The binder covers an exposed strand and the neighbouring helix of a DUF721 domain-containing protein from Burkholderiales, a surface that mixes nonpolar side chains with positively charged ones. The binder is a nanobody, numbered sequentially along its chain rather than by an antibody scheme. Every structure and outcome here comes from a model's prediction, and none from an experiment.

Target sequence: MIPLEQAVRASTVLSAITQRVAQSQQLLQLTLPLLPPTLRDQVAAGPLDDGVWCVLVNNPAASSKLRQLAPTLLQALQSSGQPVASLRIKVRQHAAG

Starting nanobody: QVKLQQSGGGLVQPGGSLRLSCAASESFLNIYEMGWYRQAPGNQRELVATIDKDGILNYADSVKGRFTISRDNAKNTVYLQMNNLEPGDTAVYYCNLILKLPGDTYEIYWGQGTQVTVSS

Folding the sequences together gives this model.
């Protein structure tokens, strides 16, 4: 049996994590229309932490394209009231087998 | 935790000059690119000038011959010298820093913005 205080704290932590995930997915949804169709399949939402939003990309070519679009993306997110000050763009590691 | 501190904006008459400065809070060995963008009301943020890790410069067509970007690595500072300013140059100017980290990771930082107003 879990004490009531411990159960409440665990639920609060889970709620905060769920809210951060939803926030990051909303950022991705807001940016997808601004991306060329061929890039949309190569990006995924990463963490948003202290105003730094991480976007995951599949390969270095996608990273280069996204860096060129970063000013447009940041402007759109800030115009929508999103708390994003910076972007981090990270290439996902390949599953090498 | 990276901070970019901008200075040097203001009000100037057409034909005048301004010099913008942007100092990074820390020294970086992994600078990929630094630059300047601008945004006028109702417009998208647009590239003005960049300087990359190899010293290669890039300018928007609208500012070529009038603006000069330079970097002082000892001071972690990038500058934009703006000459022959026109009313169309009126905008908030943003400093940009791109760092390259291990693992094909880039971090992109922006300064707070500085207003440049070209008006008689």
């Amino acid at each position: 049996m879990i004490p009531l205080e411990q159960a409440v704290r665990a639920s609060t932590v889970l709620s905060a994590i769920t809210q951060r995930v939803a926030q990051s997915q909303q950022l991705l949804q807001l940016t997808l229309p601004l991306l060329p169709p061929t890039l949309r399949d190569q990006v995924a939402a990463g963490p948003l932490d202290d105003g730094v939003w991480c976007v995951l990309v599949n390969n270095p070519a996608a990273s280069s394209k996204l860096r060129q679009l970063a000013p447009t993306l940041l402007q759109a997110l800030q115009s929508s009231g999103q708390p994003v000050a910076s972007l981090r763009i990270k290439v996902r590691q390949h599953a090498a087998g | 935790q990276v901070k970019l501190q901008q200075s040097g904006g203001g009000l100037v008459q057409p034909g005048g000059s301004l010099r913008l400065s942007c100092a990074a809070s820390e020294s970086f060995l992994n600078i990929y690119e630094m630059g300047w963008y601008r945004q006028a009301p109702g417009n998208q943020r647009e590239l003005v000038a960049t300087i990359d890790k190899d010293g290669i410069l890039n300018y928007a067509d609208s500012v070529k011959g009038r603006f000069t970007i330079s970097r002082d690595n000892a001071k972690n500072t990038v500058y934009l010298q703006m000459n022959n300013l026109e009313p169309g140059d009126t905008a908030v100017y943003y400093c940009n820093l791109i760092l390259k980290l291990p693992g094909d990771t880039y971090e992109i930082y922006w300064g707070q913005g500085t207003q440049v107003t070209v008006s008689s």

At the outset, the binder's CDR3 loop lies along the target strand, with Asp104, Tyr106 and Ile108 forming backbone hydrogen bonds to the target's Val91, Ile89 and Leu87, respectively. Binder framework residues, including Tyr37 and Trp110, meet the helix around the target's Pro71. Each mutant is made from, and compared with, the working design, meaning the best so far.

The T105P, I108P variant shows far poorer predicted binding. The binder's Thr105 rests against the target's Arg88 and Lys90, and its Ile108 against Leu87 and Ile89, but the mutant finds no reliable placement. Proline has no backbone NH and bends poorly into strand geometry, so these replacements probably disrupt the pairing.

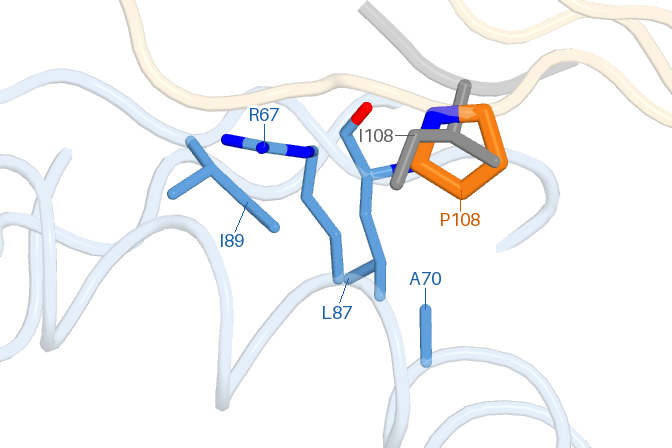
I108P is overlaid on the earlier pose near Leu87 and Ile89, with the old side chain gray, the new one orange and target residues blue. Here and below, any dashes link polar atoms that lie close in one sampled model; the description keeps to bonds found in a majority of the models.

Variant T105S, I108V has a much lower predicted affinity than the working design. Again the model cannot place the binder with confidence. Each replacement removes just one carbon from a side chain that touches the target strand. Lost packing is plausible, though the contacts do not explain so large an effect.

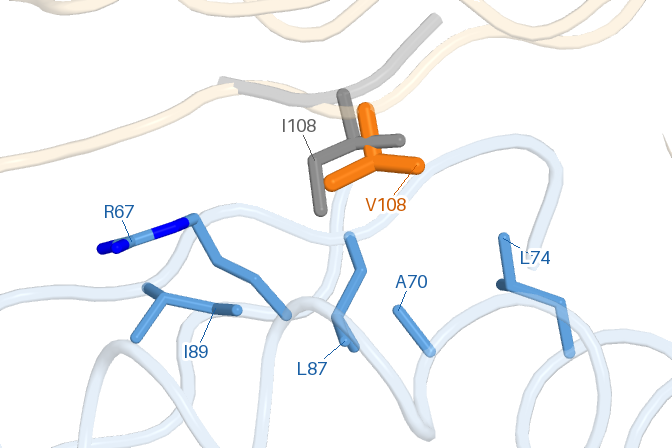
I108V is shown with the target's Ala70, Leu74, Leu87 and Ile89.

With T105I and E107K present, the binder's hold is expected to loosen sharply. No dependable pose emerges. The binder's Glu107 forms a salt bridge with the target's Arg88, and lysine would turn that attraction into repulsion. This is a likely cause, although Ile105 may contribute.

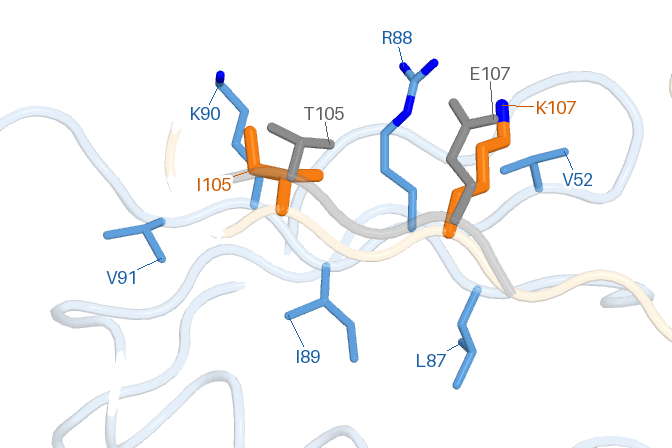
T105I and E107K are overlaid on the earlier pose beside the target's Arg88 and Lys90.

Binding with D104E and Y106A worsens greatly in the prediction. The pose becomes uncertain. Alanine removes the binder's Tyr106 ring from the target's Arg67, while glutamate lengthens a side chain that lies against the target's Val91. Either could unsettle the loop.

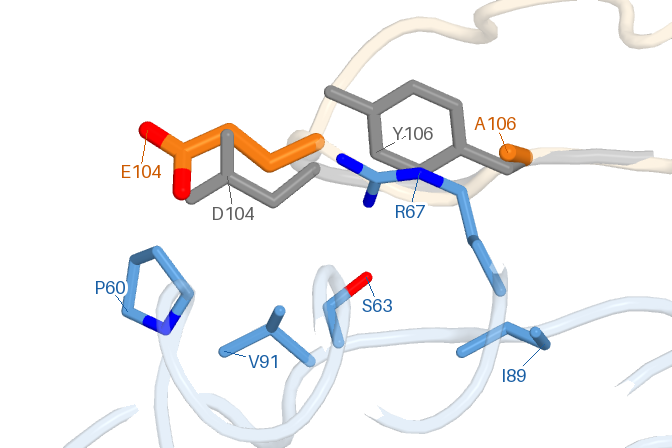
Y106A and D104E are overlaid on the earlier pose near the target's Arg67 and Val91.

The Y32N, Y106H variant shows essentially unchanged predicted binding. The binder's Tyr32, in CDR1, only grazes the target's Arg67, and asparagine makes no lasting contact. His106 keeps the packing on Arg67 and the backbone bond to the target's Ile89, and adds a hydrogen bond to Arg67. Another ring appears tolerable here, but the starting sequence remains the working design.

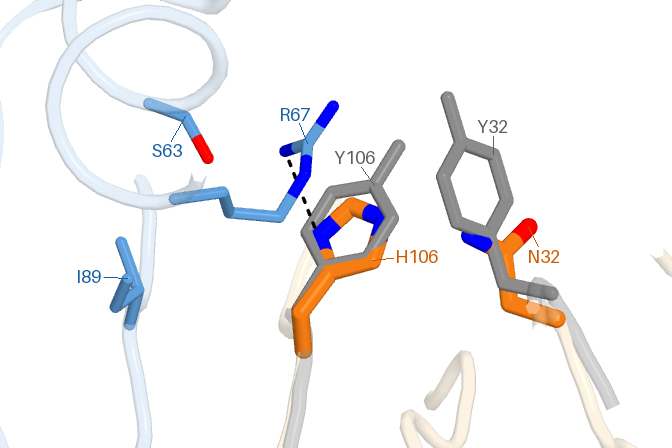
Y106H and Y32N are shown with the target's Ser63, Arg67 and Ile89.

Variant I56S, T105D has a higher predicted affinity and becomes the working design. Binder position 56 stays out of contact. Asp105 leaves the target's Arg88, still lies against Lys90 and hydrogen-bonds to the Val91 backbone, while the binder's Asp104 lets go of Val91. The binder's Tyr32 and Ile98 also settle against the target's Arg67. An acid plausibly suits the nearby lysine, though its effect is not isolated.

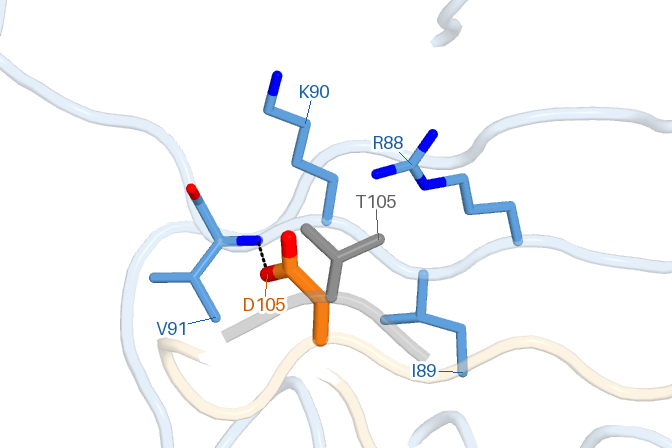
T105D is shown beside the target's Arg88, Ile89, Lys90 and Val91.

With D104Y and Y109K present, the binder's hold is expected to tighten, and both are carried forward. Tyr104 does what the binder's Asp104 now does, touching the target's Pro60 and bonding through its backbone to Ser63. Lys109 only brushes the target's Ala85 and Ser86, whereas tyrosine packs on Ser86. A ring may suit proline better than an acid does, but the contacts offer no clear explanation.

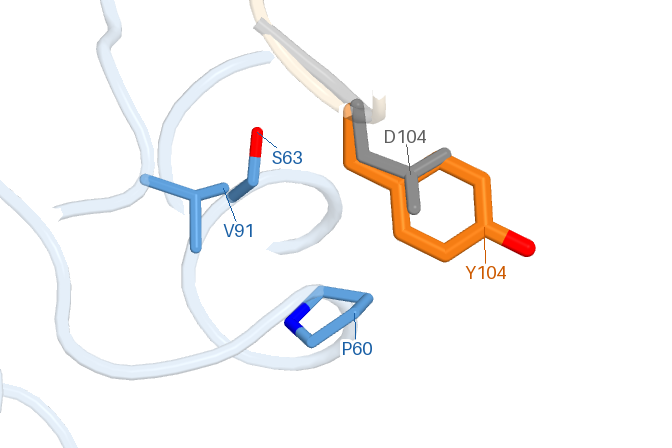
D104Y is shown with the target's Pro60, Ser63 and Val91.

Binding with Y32T and Y106H worsens greatly in the model. His106 retains its contacts with the target's Arg67 and Ile89, but Thr32 loses the packing that the binder's Tyr32 now makes on Arg67. Histidine was tolerated earlier, when position 32 was scarcely engaged. That suggests the ring at 32 has come to matter, although histidine may also fit this background less well.

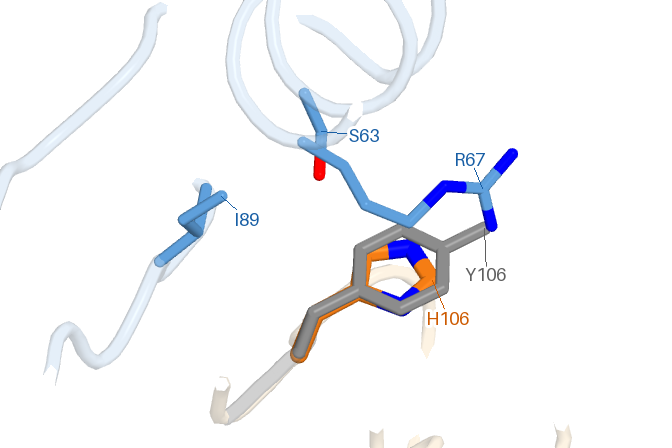
Y106H is shown with the target's Ser63, Arg67 and Ile89.

The F28K, Y32F, M34S variant shows better predicted binding and takes over as the working design. The binder's Phe32 still packs on the target's Arg67, so the hydroxyl seems dispensable. Binder positions 28 and 34 make no steady contact before or after. The binder's Asn96 and Ile108 replace its Tyr37 against the target's Pro71, and its Asp105 reaches the target's Ile89. No single replacement can be credited with this shift.

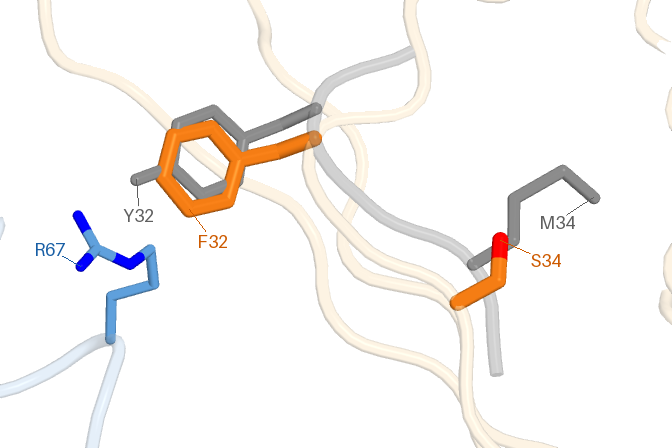
Y32F and M34S are shown with the target's Arg67.

Variant N96D, Y106E has a far lower predicted affinity. Glu106 forms a salt bridge with the target's Arg67 and keeps the backbone bond to Ile89, but loses tyrosine's packing on Ile89. Asp96 comes away from the target's Pro71, as does the binder's Ile108. The charge pair apparently cannot offset the lost packing, and an acid may sit poorly beside proline.

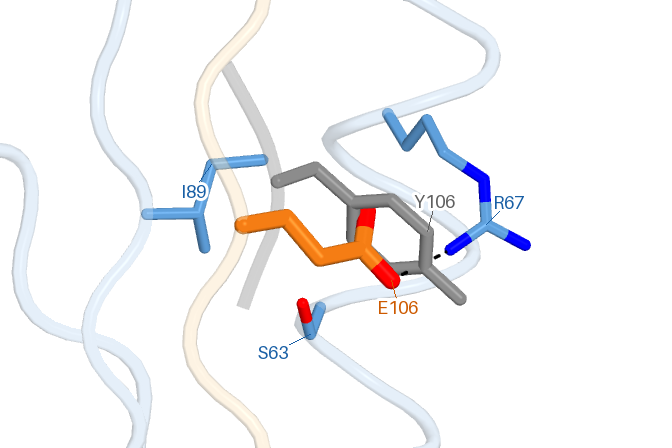
Y106E is shown with the target's Ser63, Arg67 and Ile89.

With I98F and D105T present, the binder's hold is expected to loosen sharply. The model gives no trustworthy pose. Phenylalanine may be too bulky where the binder's Ile98 meets the target's Arg67. Threonine, though accommodated in the starting design, removes the acid that lies by the target's Lys90 and bonds to the Val91 backbone.

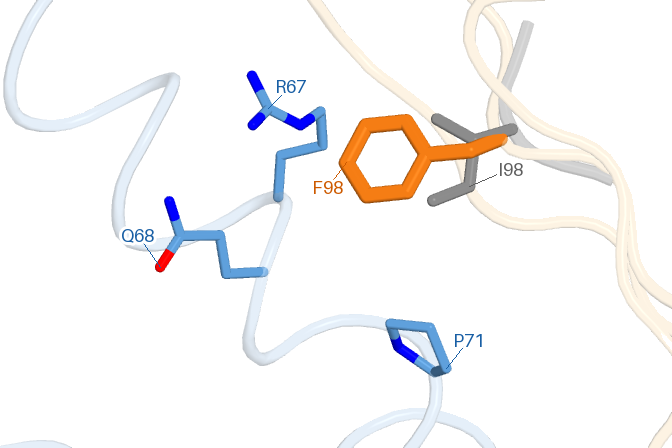
I98F is overlaid on the earlier pose near the target's Arg67, Gln68 and Pro71.

Binding with L101Q and D105W worsens greatly in the prediction. The binder adopts a different pose. Gln101 loses leucine's contact with the target's Arg88, and Trp105 lies far from the original strand site, against target residues including Arg20, Val21 and Pro47. A large ring may not fit where aspartate sits, and the new contacts probably reflect displacement.

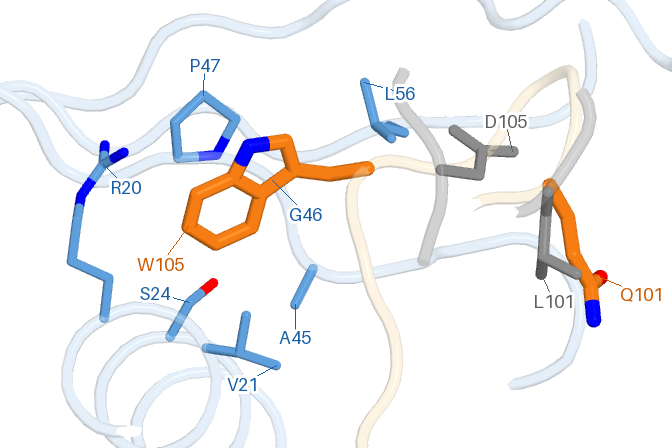
D105W and L101Q are shown with the old binder overlaid on the new pose, near the target's Arg20, Val21 and Pro47.

The N30R, G103D variant shows better predicted binding, and the working design takes on both replacements. Neither binder position touches the target steadily, before or after. Elsewhere, the binder's Glu33 gains a salt bridge with the target's Arg67, and its Ile98 reaches the target's Pro71. Any benefit is presumably indirect, through loop shape or overall charge.

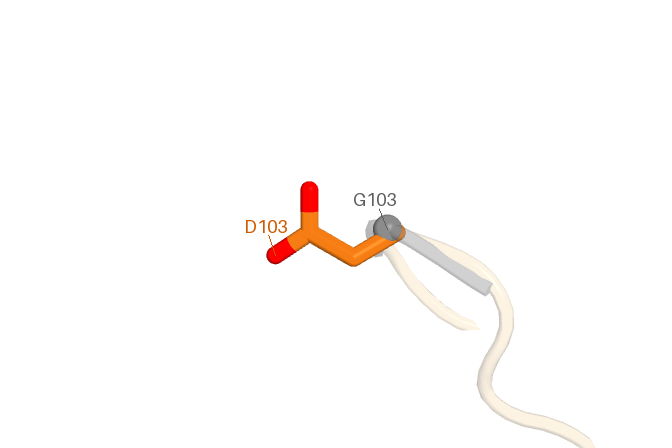
G103D is shown, with no target residue near enough to draw.

Variant F32I, L101F has a lower predicted affinity. Ile32 loses the contact with the target's Arg67, Phe101 loses that with Arg88, and the binder's Tyr104 leaves the target's Pro60 and Ser63. Both replacements remain hydrophobic, so shape seems to count: a flat ring at 32 can lie along arginine as a branched chain may not.

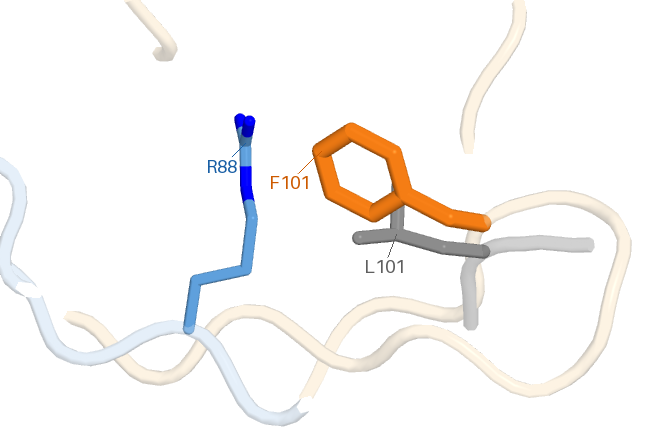
L101F is shown beside the target's Arg88.

With D105T and Y106D present, the binder's hold is expected to loosen. Thr105 turns to the target's Arg88, giving up aspartate's bond to the Val91 backbone and its present salt bridge with Lys90, which the binder's Asp103 takes over. Asp106 pairs with the target's Arg67 but no longer packs on it. Once more, new salt bridges do not appear to repay the lost fit.

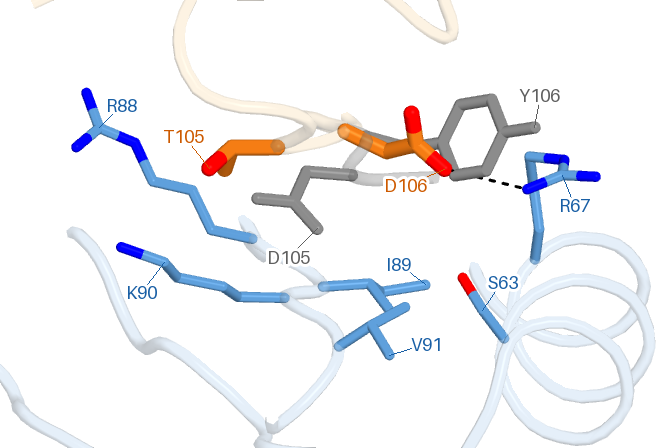
Y106D and D105T are shown with the target's Arg67, Arg88, Lys90 and Val91.

Binding with N96H, I98M and L101K worsens greatly in the model. His96 and Met98 both lose the target's Pro71, although Met98 still touches Arg67. Lys101 puts a positive charge next to the target's Arg88, where leucine provides neutral packing. The binder's Phe32 and Glu33 also release Arg67. Repulsion and poorer packing may both contribute.

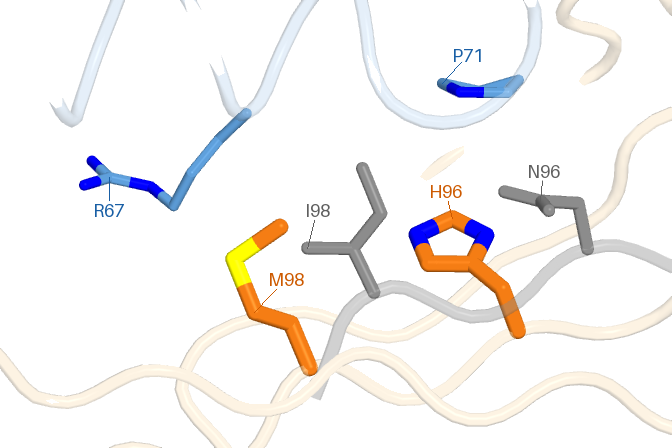
I98M and N96H are shown with the target's Arg67 and Pro71.

The L101F, E107D variant shows poorer predicted binding. This time Phe101 does pack on the target's Arg88. Asp107 keeps the salt bridge with Arg88 but loses glutamate's hydrogen bond and packing with the target's Ser86. The shorter acid may be unable to reach both, though phenylalanine, now in two weaker mutants, could share the cost.

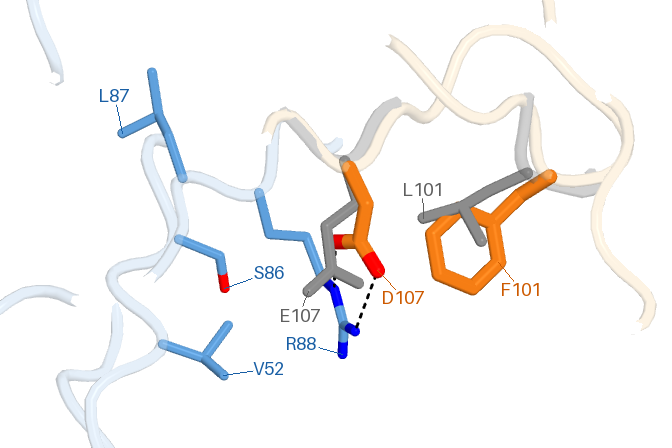
E107D and L101F are shown with the target's Ser86 and Arg88.

Variant F32D, K109S has a lower predicted affinity. Asp32 barely reaches the target's Arg67 despite its opposite charge, and the binder's Glu33 loses its salt bridge there. Ser109 only skims the target's Leu74, Ala85 and Ser86, whereas lysine now packs on Ser86. The shorter side chains seem to cover the surface less well.

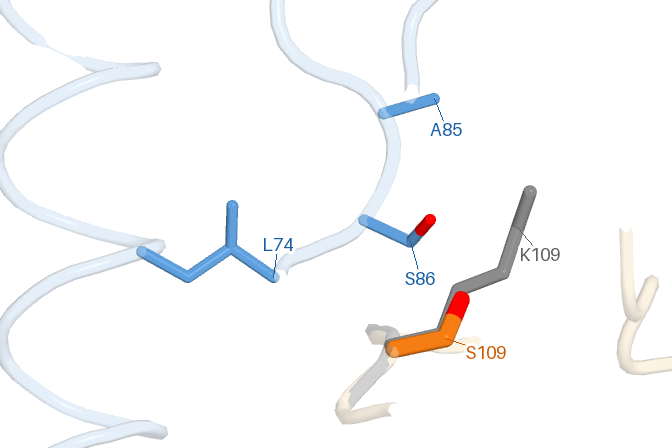
K109S is shown with the target's Leu74, Ala85 and Ser86.

With D105M and I108M present, the binder's hold is expected to loosen sharply. The pose changes, leaving Met105 just touching the target's Pro47 and Leu56, and Met108 against a patch including Val8 and Val21. The binder thereby loses Asp105's polar bonds and Ile108's fit against the target's Ala70, Pro71 and Ile89. Flexible methionine probably reproduces neither.

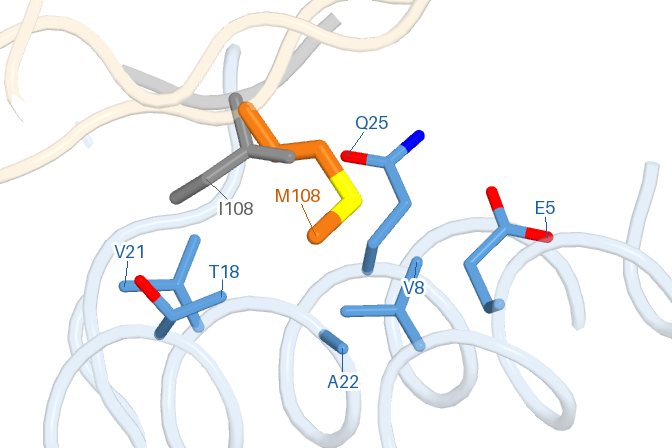
I108M is shown with the old binder overlaid on the new pose, near the target's Val8, Val21, Ala22 and Gln25.

The best design overall is the working design reached with N30R and G103D, which also carries F28K, Y32F, M34S, I56S, D104Y, T105D and Y109K. It is predicted to bind far better than the start, and its interface is modelled with confidence.

Final sequence: QVKLQQSGGGLVQPGGSLRLSCAASESKLRIFESGWYRQAPGNQRELVATIDKDGSLNYADSVKGRFTISRDNAKNTVYLQMNNLEPGDTAVYYCNLILKLPDYDYEIKWGQGTQVTVSS

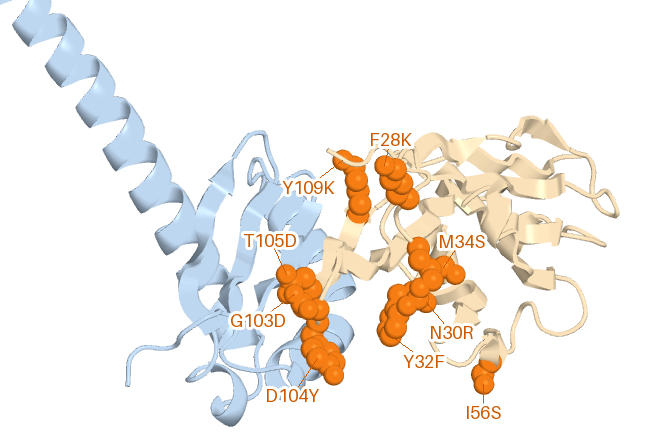
The final complex shows the target in pale blue, the binder in pale orange and side chains that differ from the start as orange spheres.

The predictions favor a CDR3 that pairs with the target strand through the backbone at binder positions 106 and 108. Along that strand they favor Asp105 for the target's Lys90 and Val91, the longer acid Glu107 for Ser86 and Arg88, and neutral Leu101 against Arg88. On the helix, the target's Arg67 is best served by the binder's aromatic Phe32 and Tyr106, with Ile98 packing alongside and Glu33 supplying the charge. The target's Pro71 is covered by the binder's Asn96, Ile98, Ile108 and Trp110, while the binder's Tyr104 extends the interface to the target's Pro60.

The predictions disfavor proline in the pairing segment, positive charges facing the target's Arg88, bulky residues at binder position 105, departures from Ile108, and acids in place of the rings around the target's Arg67. Because every mutant combines replacements, these preferences remain inferences.